The target was a STAS domain-containing protein from Streptomyces, possibly a single domain of the full protein. Its binding site was a mostly helical surface on which small and nonpolar side chains lay among charged ones.

Target sequence: MHEYDGSPSTPPLGVLSCSRRGNAWVITLGGDLGPDAVAGVSQRLDDVLEGESRAIVMDTKSVTSADPAMLALLTRLQGEASLYVAAPSPPVRELLDTAGPGASVRTVTSLGEALDAIGAGSA

Starting binder sequence: RRREYERAARLLSSLIRSTIRFLRENVEKIIREEPEAAERIITKFLRAIYYSYLMYLLMRRRIAAA

Backbone model:
């Protein structure tokens, strides 16, 4: 079964899929996102963003645990790209709540809403 | 992509400052009122600060290298 889409031969830990949808990259995360998994996600995103500014949707409905390193990554990506976090699972929502007023991470309830927002807000 | 790295560094710096401030203002209350969970709660905030700082340094290195 081929689950990668232009990825290296081994997908990063915690990334279930990564595909281009029009002007956006859709990255589906899942499982326990401990520090090693976050490092892998970060590496994948560096590859995706190489030489390009793009909209990114992170579909997080299947994430079962999220490390504080993920908050740092999302905050960085919000600065580097037009980022939406779609369908945050309870652990992801709890993590984002830890950020409090200092966070600027945008969330939406579904992947479809994220794609709509990107299409309307694409510059 | 220097502007994007600079924006990311700003957001990370803001997150670090707000999290440090929250922890400074609340650490004694957390220990007193949540003694069984205090280590876990405080560690979560410290890890958020630590990883945000590492990511901030990465952005600074990219700005300098660009």
């Amino acid at each position: 079964m081929h689950e990668y889409d232009g990825s290296p031969s081994t997908p990063p830990l915690g990334v279930l899929s990564c595909s281009r949808r029009g002007n956006a990259w859709v990255i589906t995360l899942g499982g326990d996102l401990g520090p090693d998994a976050v490092a892998g996600v970060s590496q994948r995103l560096d590859d995706v963003l190489e030489g390009e500014s793009r909209a990114i949707v992170m579909d997080t409905k299947s994430v079962t645990s999220a490390d504080p390193a993920m908050l740092a990554l999302l905050t960085r990506l919000q600065g580097e790209a037009s980022l939406y976090v779609a369908a945050p699972s309870p652990p992801v929502r709890e993590l984002l709540d830890t950020a409090g007023p200092g966070a600027s991470v945008r969330t939406v309830t579904s992947l479809g809403e994220a794609l709509d927002a990107i299409g309307a807000g694409s510059a | 992509r220097r502007r994007e790295y600079e924006r990311a560094a700003r957001l990370l710096s803001s997150l670090i400052r707000s999290t440090i401030r929250f922890l400074r203002e609340n650490v004694e209350k957390i220990i007193r009122e949540e003694p069984e969970a205090a280590e876990r709660i405080i560690t979560k905030f410290l890890r958020a600060i630590y990883y945000s700082y590492l990511m901030y340094l990465l952005m600074r290195r990219r700005i300098a290298a660009a």

All structures and binding effects described here were computed, and none was measured. The starting design, a 66-residue minibinder, met the target with two helices. Helix 1 lay along the target stretch from L71 to E80, while helix 2 shared part of that stretch and also reached target P35, D46, D67, P68, E94 and T98. Each round made replacements in the reference, meaning the best binder up to that point, and compared the variant with it.

## Round 1: M55H

M55H put histidine in place of a helix 2 methionine that rested against target A72, L73 and R76. With this replacement, the binder was predicted to bind far worse, and the starting design remained the reference. No reliable bound arrangement emerged. A rigid, polar ring may fit poorly where a flexible chain had lain, and it offers no negative charge to the target arginine.

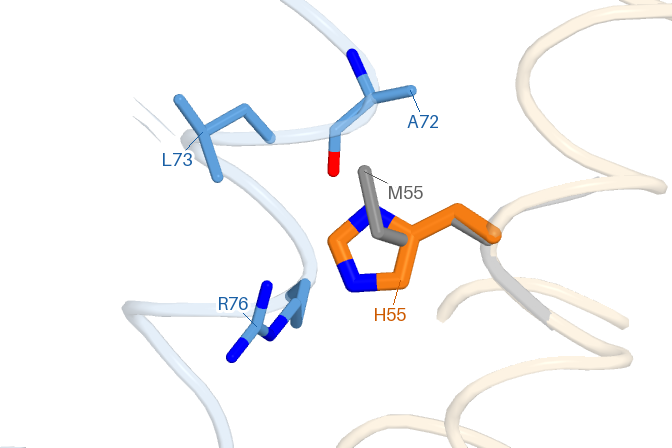
M55H laid onto the reference pose, with the old side chain in gray, the new one in orange, and target A72, L73 and R76 in blue. Throughout, dashed lines are the polar contacts of just the one model drawn; the text goes by what most predictions agree on, which may be fewer bonds.

## Round 2: L12E

Binder L12, in helix 1, contacted target A72, T75 and R76. Binding was evaluated for L12E, which severely hurt it in the prediction, so leucine was kept. The variant could not be placed on the target with confidence. The likely cost was burying a carboxylate at a nonpolar contact, which the nearby target arginine apparently did not offset.

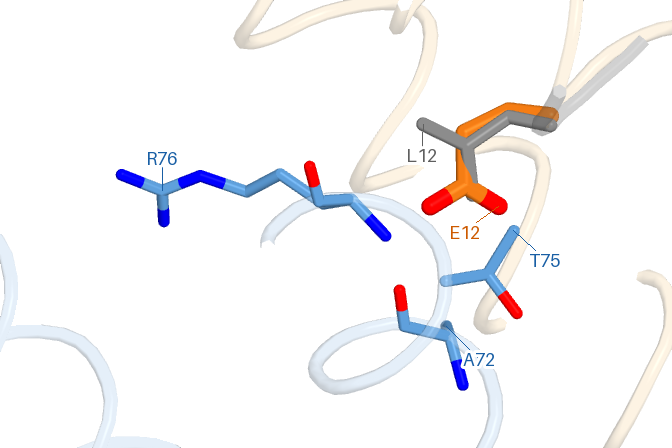
L12E overlaid on the reference pose beside target A72, T75 and R76.

## Round 3: L15R

L15R replaced a helix 1 leucine that lay against target L71, T75 and A99. Set against the reference, the variant was predicted to bind far more weakly and was dropped. Its position on the target was uncertain. This largely nonpolar patch probably had little to offer a long, charged side chain in exchange for its lost hydration.

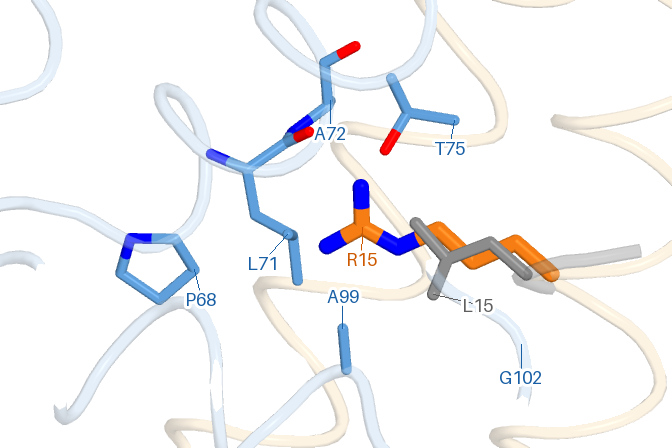
L15R on the reference pose, with target residues including L71, T75 and A99.

## Round 4: L11S and S14N

L11S and S14N were made together in helix 1, where L11 leaned on target Q78 and S14 only grazed target G102. The pair seemed to diminish predicted affinity greatly and was not kept. The complex was poorly defined. Loss of the leucine's packing is a plausible cause, as is the modest helix-forming tendency of both new residues, but the two effects could not be separated.

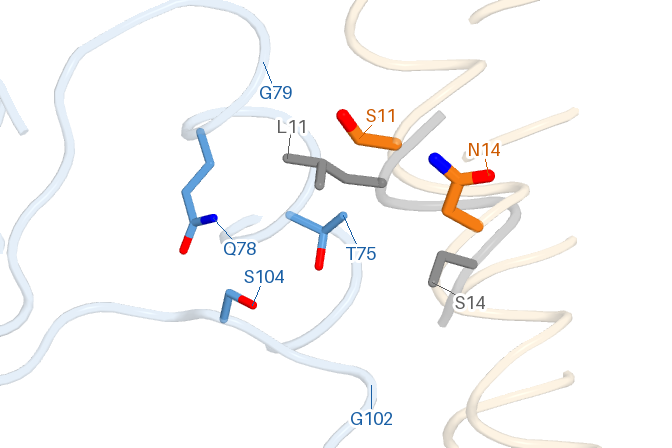
L11S and S14N with target T75, Q78, G79, G102 and S104.

## Round 5: M55E

The change was M55E, at the helix 2 methionine that touched target A72, L73 and R76. The effect on the binder's modelled hold was a large tightening, and this variant became the reference.

E55 kept the contact with target A72, gave up the one with L73, and formed a salt bridge with R76. Glutamate has a reach similar to methionine's, so its methylene groups can still pack while its tip pairs with the arginine. That charge pairing probably explains the gain, and would also explain why histidine brought no such benefit.

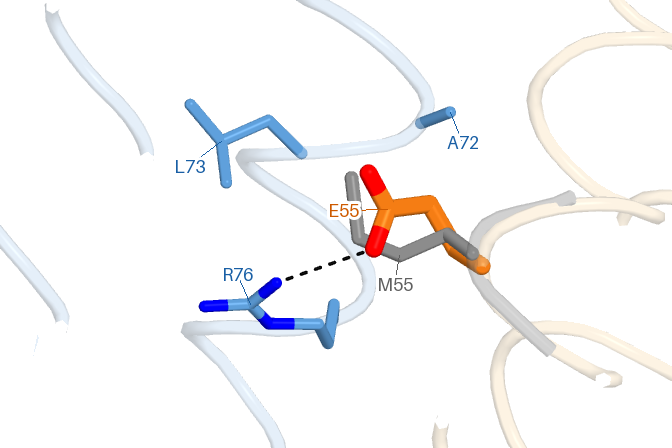
M55E with target A72, L73 and R76.

## Round 6: S52E and R62E

S52E and R62E added two acidic residues to helix 2. Binder S52 had brushed target A72, while R62 had formed salt bridges with target D46 and E80 despite lying near the positive R76. With both replacements, the binder was expected to bind far worse, and neither was retained. No dependable pose was found. E62 would face two acids in place of two salt-bridge partners, and E52 may have crowded the interface, so either could be responsible.

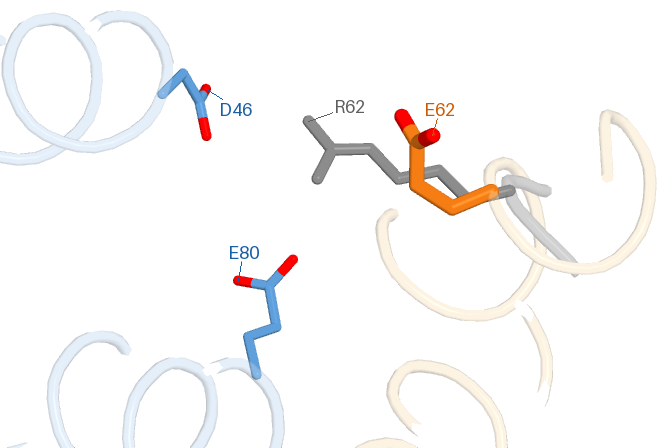
R62E overlaid on the reference pose beside target D46 and E80.

## Round 7: Y51L

Binder Y51, in helix 2, covered target P35 and A69. Binding was computed for Y51L, which hurt it badly, so tyrosine stayed. The binding mode was unresolved. Aromatic rings often stack well against proline, and leucine probably lacked the reach and flat surface needed to span both target residues.

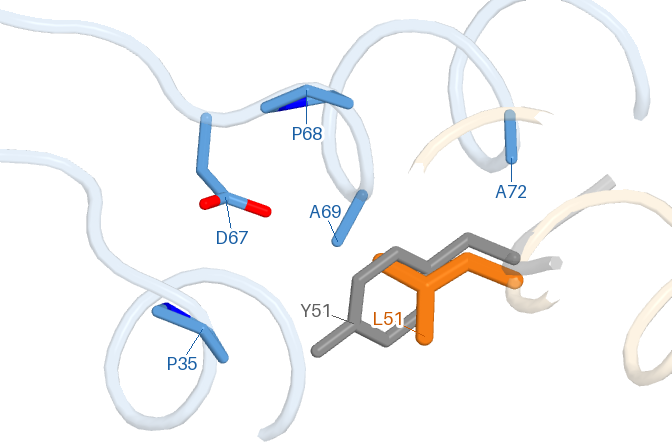
Y51L on the reference pose, with target P35, D67, P68, A69 and A72.

## Round 8: L12F

L12F enlarged the helix 1 side chain seated against target A72, T75 and R76. Relative to the reference, the variant was predicted to bind much more weakly and was set aside. It yielded no trustworthy complex. Since phenylalanine is also hydrophobic, the result suggested that size and shape mattered at this position as well as polarity.

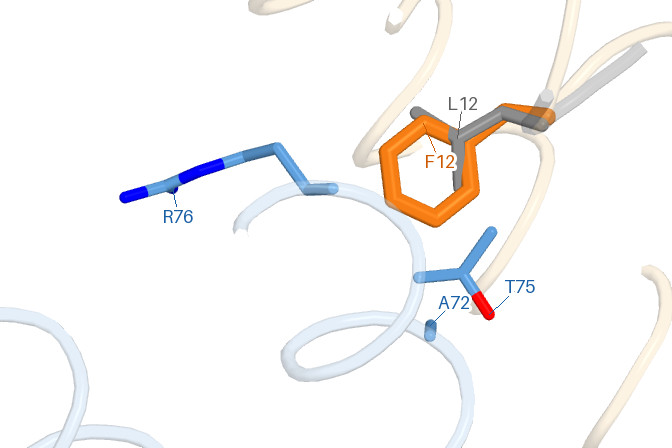
L12F laid onto the reference pose near target A72, T75 and R76.

## Round 9: S52L

S52L replaced the small helix 2 serine that made only marginal contact with target A72. It seemed to diminish computed affinity sharply, and serine was retained. The variant had no well-defined placement. A light contact need not mean spare room, and the target helix may have passed too close to admit leucine. Such crowding would also be consistent with round 6, which included S52E.

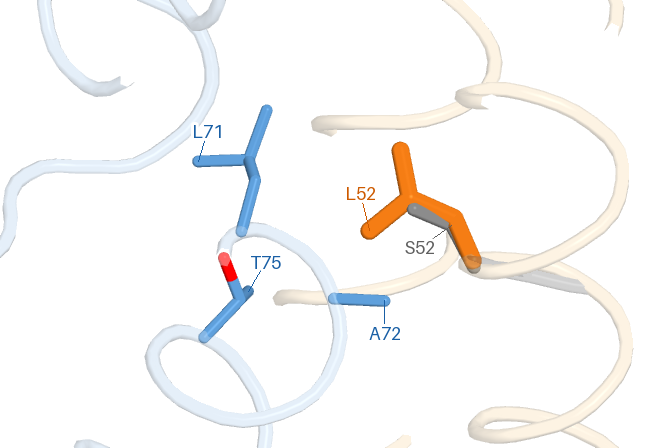
S52L on the reference pose, with target L71, A72 and T75.

## Round 10: L11R

The replacement was L11R, at the helix 1 leucine lying on target Q78. The predicted effect was a far looser hold, and the reference stood. No new contacts could be assigned with confidence. Although glutamine has a polar tip, the leucine may have covered its nonpolar stem, a role less suited to a mobile, charged arginine.

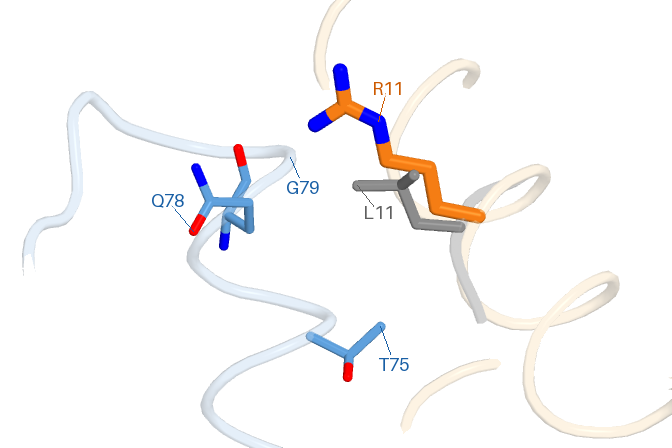
L11R overlaid on the reference pose beside target T75, Q78 and G79.

## Round 11: Y5E and L12G

Y5E and L12G altered helix 1, where Y5 rested on target E80 and L12 on target A72, T75 and R76. When both were made, the binder was predicted to bind much worse, so the pair was discarded. Its docking was uncertain. E5 would bring like charges together, while glycine would remove the leucine's packing and could loosen the helix. The share of each was unknown.

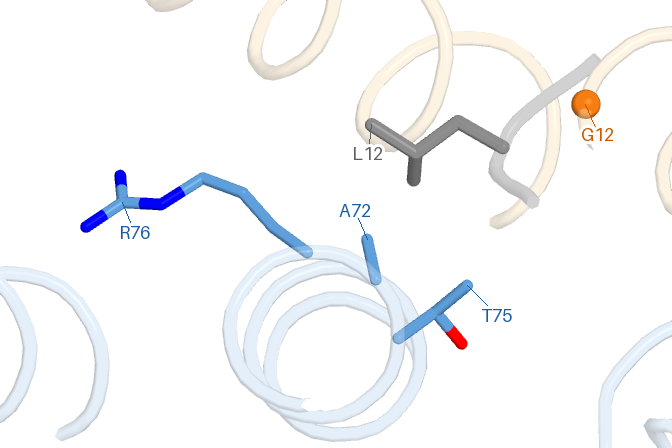
L12G on the reference pose, with target A72, T75 and R76.

## Round 12: R7L

Binder R7, in helix 1, lay against target G79 and hydrogen-bonded to its backbone. Binding was evaluated for R7L, which was predicted to hurt it greatly, and arginine was kept. No convincing bound structure resulted. A leucine side chain cannot donate a hydrogen bond, so loss of that link to the target backbone is a likely contributor.

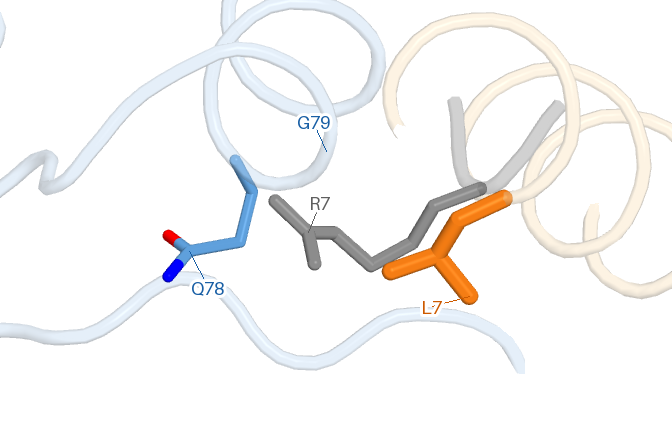
R7L laid onto the reference pose near target Q78 and G79.

## Round 13: L15W and E55Q

L15W enlarged the helix 1 residue touching target L71, T75 and A99, while E55Q neutralized the helix 2 residue that contacted target A72 and paired with R76. Compared with the reference, the variant bound far more weakly in the prediction and was not carried forward. Its pose was unreliable. Tryptophan may have been too bulky, and glutamine cannot form a salt bridge, but neither replacement was tested alone.

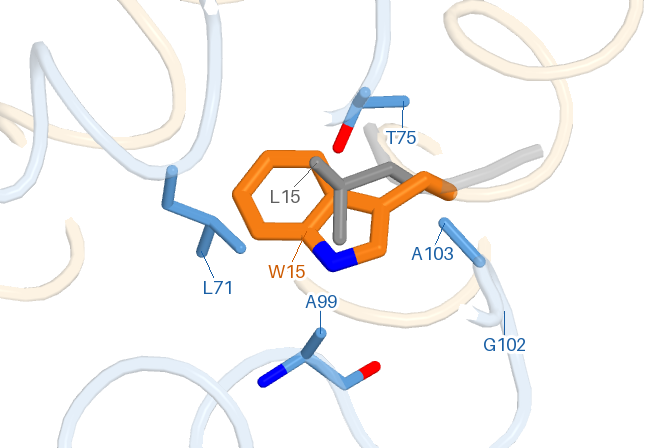
L15W on the reference pose, with target L71, T75, A99, G102 and A103.

## Round 14: R1L

R1L changed the binder's first residue, a loop arginine in glancing contact with target L49. It appeared to reduce modelled affinity by a large margin, so R1 remained. The variant could not be positioned reliably. The slight contact made by the arginine did not explain so large a loss.

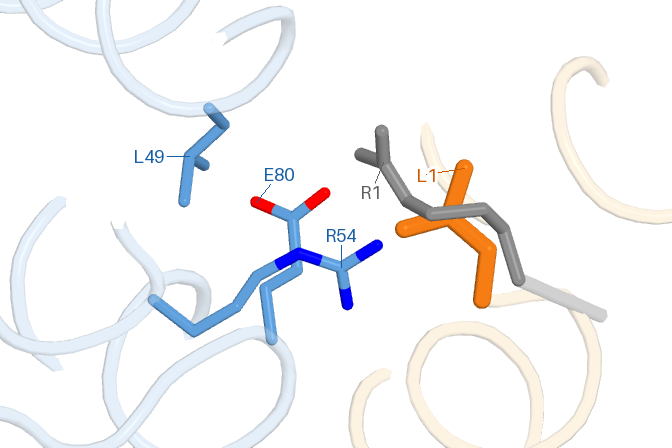
R1L overlaid on the reference pose beside target L49, R54 and E80.

## Round 15: L11F

The change was L11F, which placed an aromatic ring at the helix 1 contact with target Q78. The computed hold on the target became much looser, and leucine was retained. No clear binding mode emerged. Together with L11R, this suggested a preference for a medium-sized aliphatic side chain, in keeping with the round that included L11S.

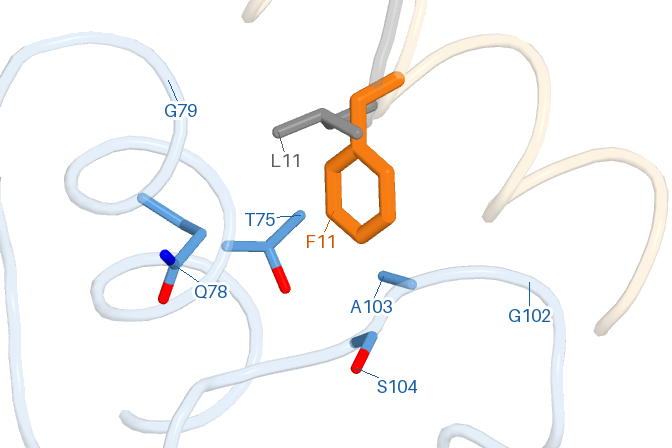
L11F on the reference pose, with target residues including T75, Q78 and G79.

## Round 16: L12P

L12P introduced proline within helix 1, at the leucine contacting target A72, T75 and R76. With proline there, the binder was expected to bind far worse, and the reference was unchanged. The complex could not be modelled confidently. Proline lacks the backbone amide hydrogen that a helix needs, so it probably distorted the helix as well as removing the leucine's contacts.

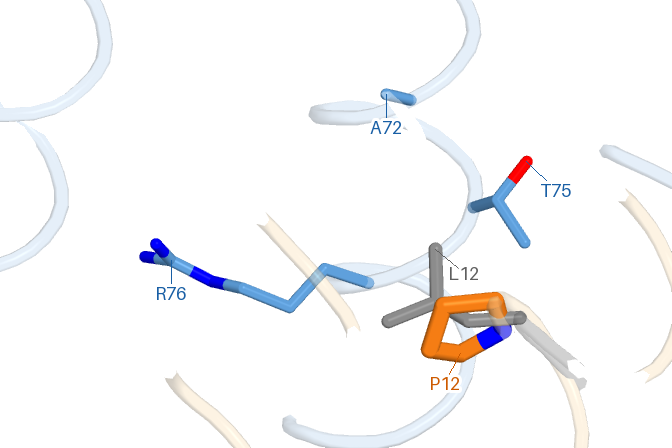
L12P laid onto the reference pose near target A72, T75 and R76.

## Round 17: F45N

Binder F45, in helix 2, sat against target T98. Binding was evaluated for F45N, which helped it in the prediction. The variant, now carrying M55E and F45N, became the reference.

N45 itself made no consistent contact with the target, although binder E55 now packed against target R76 in addition to pairing with its charge. Removing the bulky ring may have let helix 2 settle more favorably, but the contacts at position 45 did not themselves account for the gain.

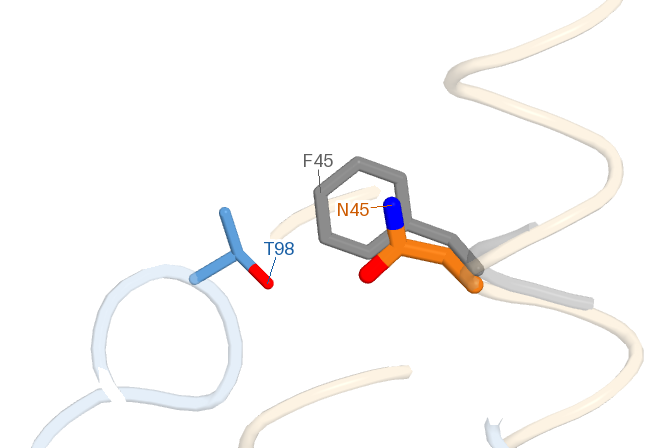
F45N with target T98.

## Round 18: R1Y

R1Y replaced the binder's N-terminal arginine, which in this reference lay near the like-charged target R54. Against the reference, the variant was predicted to bind far more weakly and was rejected. Y1 only skimmed target R54, and binder Y51 gained a contact with target P68. These changes did not explain the loss, since removing a repulsion would ordinarily help. As R1L had fared similarly, the positive charge may have been useful near the target's acidic residues.

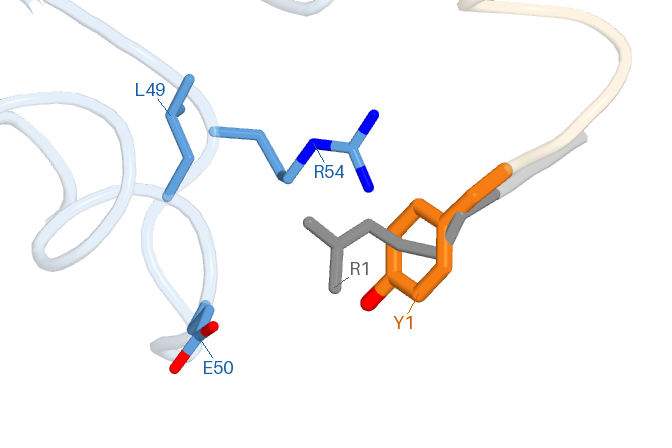
R1Y with target L49, E50 and R54.

## Round 19: K44L and A48L

The replacements were K44L and A48L, one turn apart in helix 2. In the reference, K44 made only faint contact with target P68, E94 and T98, and A48 with target P68. The predicted effect was a tighter hold, and both were kept.

L44 nestled against target P68, L95, T98 and A99, and L48 against target P68, L71 and A72. In helix 1, L15 lost its contact with target L71 and gained one with G102. Binder S18 formed a hydrogen bond to the backbone of target G102, and binder F22 met target G100. The leucines probably filled a nonpolar patch that had been loosely covered, though the gain could not be assigned to either alone.

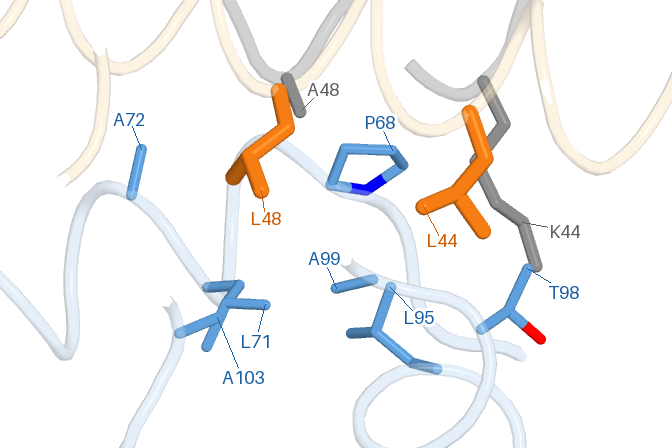
K44L and A48L with target P68, L71, A72, L95, T98, A99 and A103.

## The final design and the target's preferences

The best design overall carried K44L, F45N, A48L and M55E. It was predicted to bind far better than the starting design, and its interface was modelled with confidence.

Final binder sequence: RRREYERAARLLSSLIRSTIRFLRENVEKIIREEPEAAERIITLNLRLIYYSYLEYLLMRRRIAAA

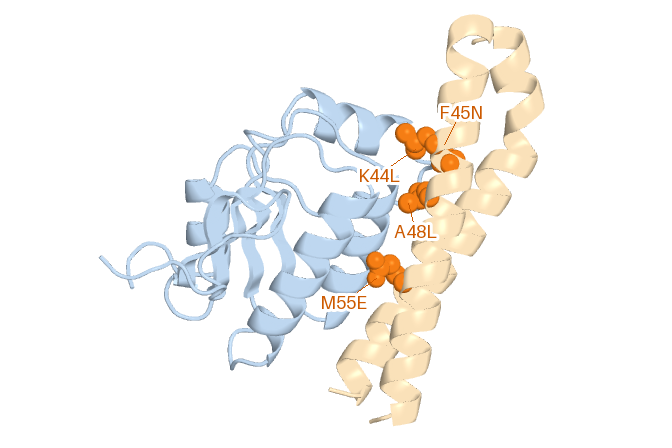
The whole final complex, with the target in pale blue, the binder in pale orange, and side chains that differ from the start as orange spheres.

The predictions favored a nonpolar center built from leucines. In helix 1, L11, L12 and L15 covered target T75, R76, Q78 and the loop at G102 and A103. In helix 2, L44 and L48 together covered the patch around target P68, L71 and L95, flanked by the aromatic Y51 on target P35 and A69. Asparagine was preferred to phenylalanine at binder position 45, and in the final complex it hydrogen-bonded to the backbone of target T98 and G100. A small residue suited binder position 52.

Around that center, the predictions favored complementary charges and hydrogen bonds, most clearly a glutamate at binder position 55 facing target R76. Arginine was preferred at binder positions 1 and 7, with R1 pairing with target E80 in the final complex. Binder R40, R47 and R62 formed salt bridges with target E94, D67 and D46 respectively, although none of these three was tested in isolation.

The replacements to avoid, by these predictions, were charged residues at binder positions 11, 12 and 15, aromatic rings at 11 and 12, proline at 12, leucine at 51 or 52, histidine at 55, and uncharged substitutes for the arginines at 1 and 7.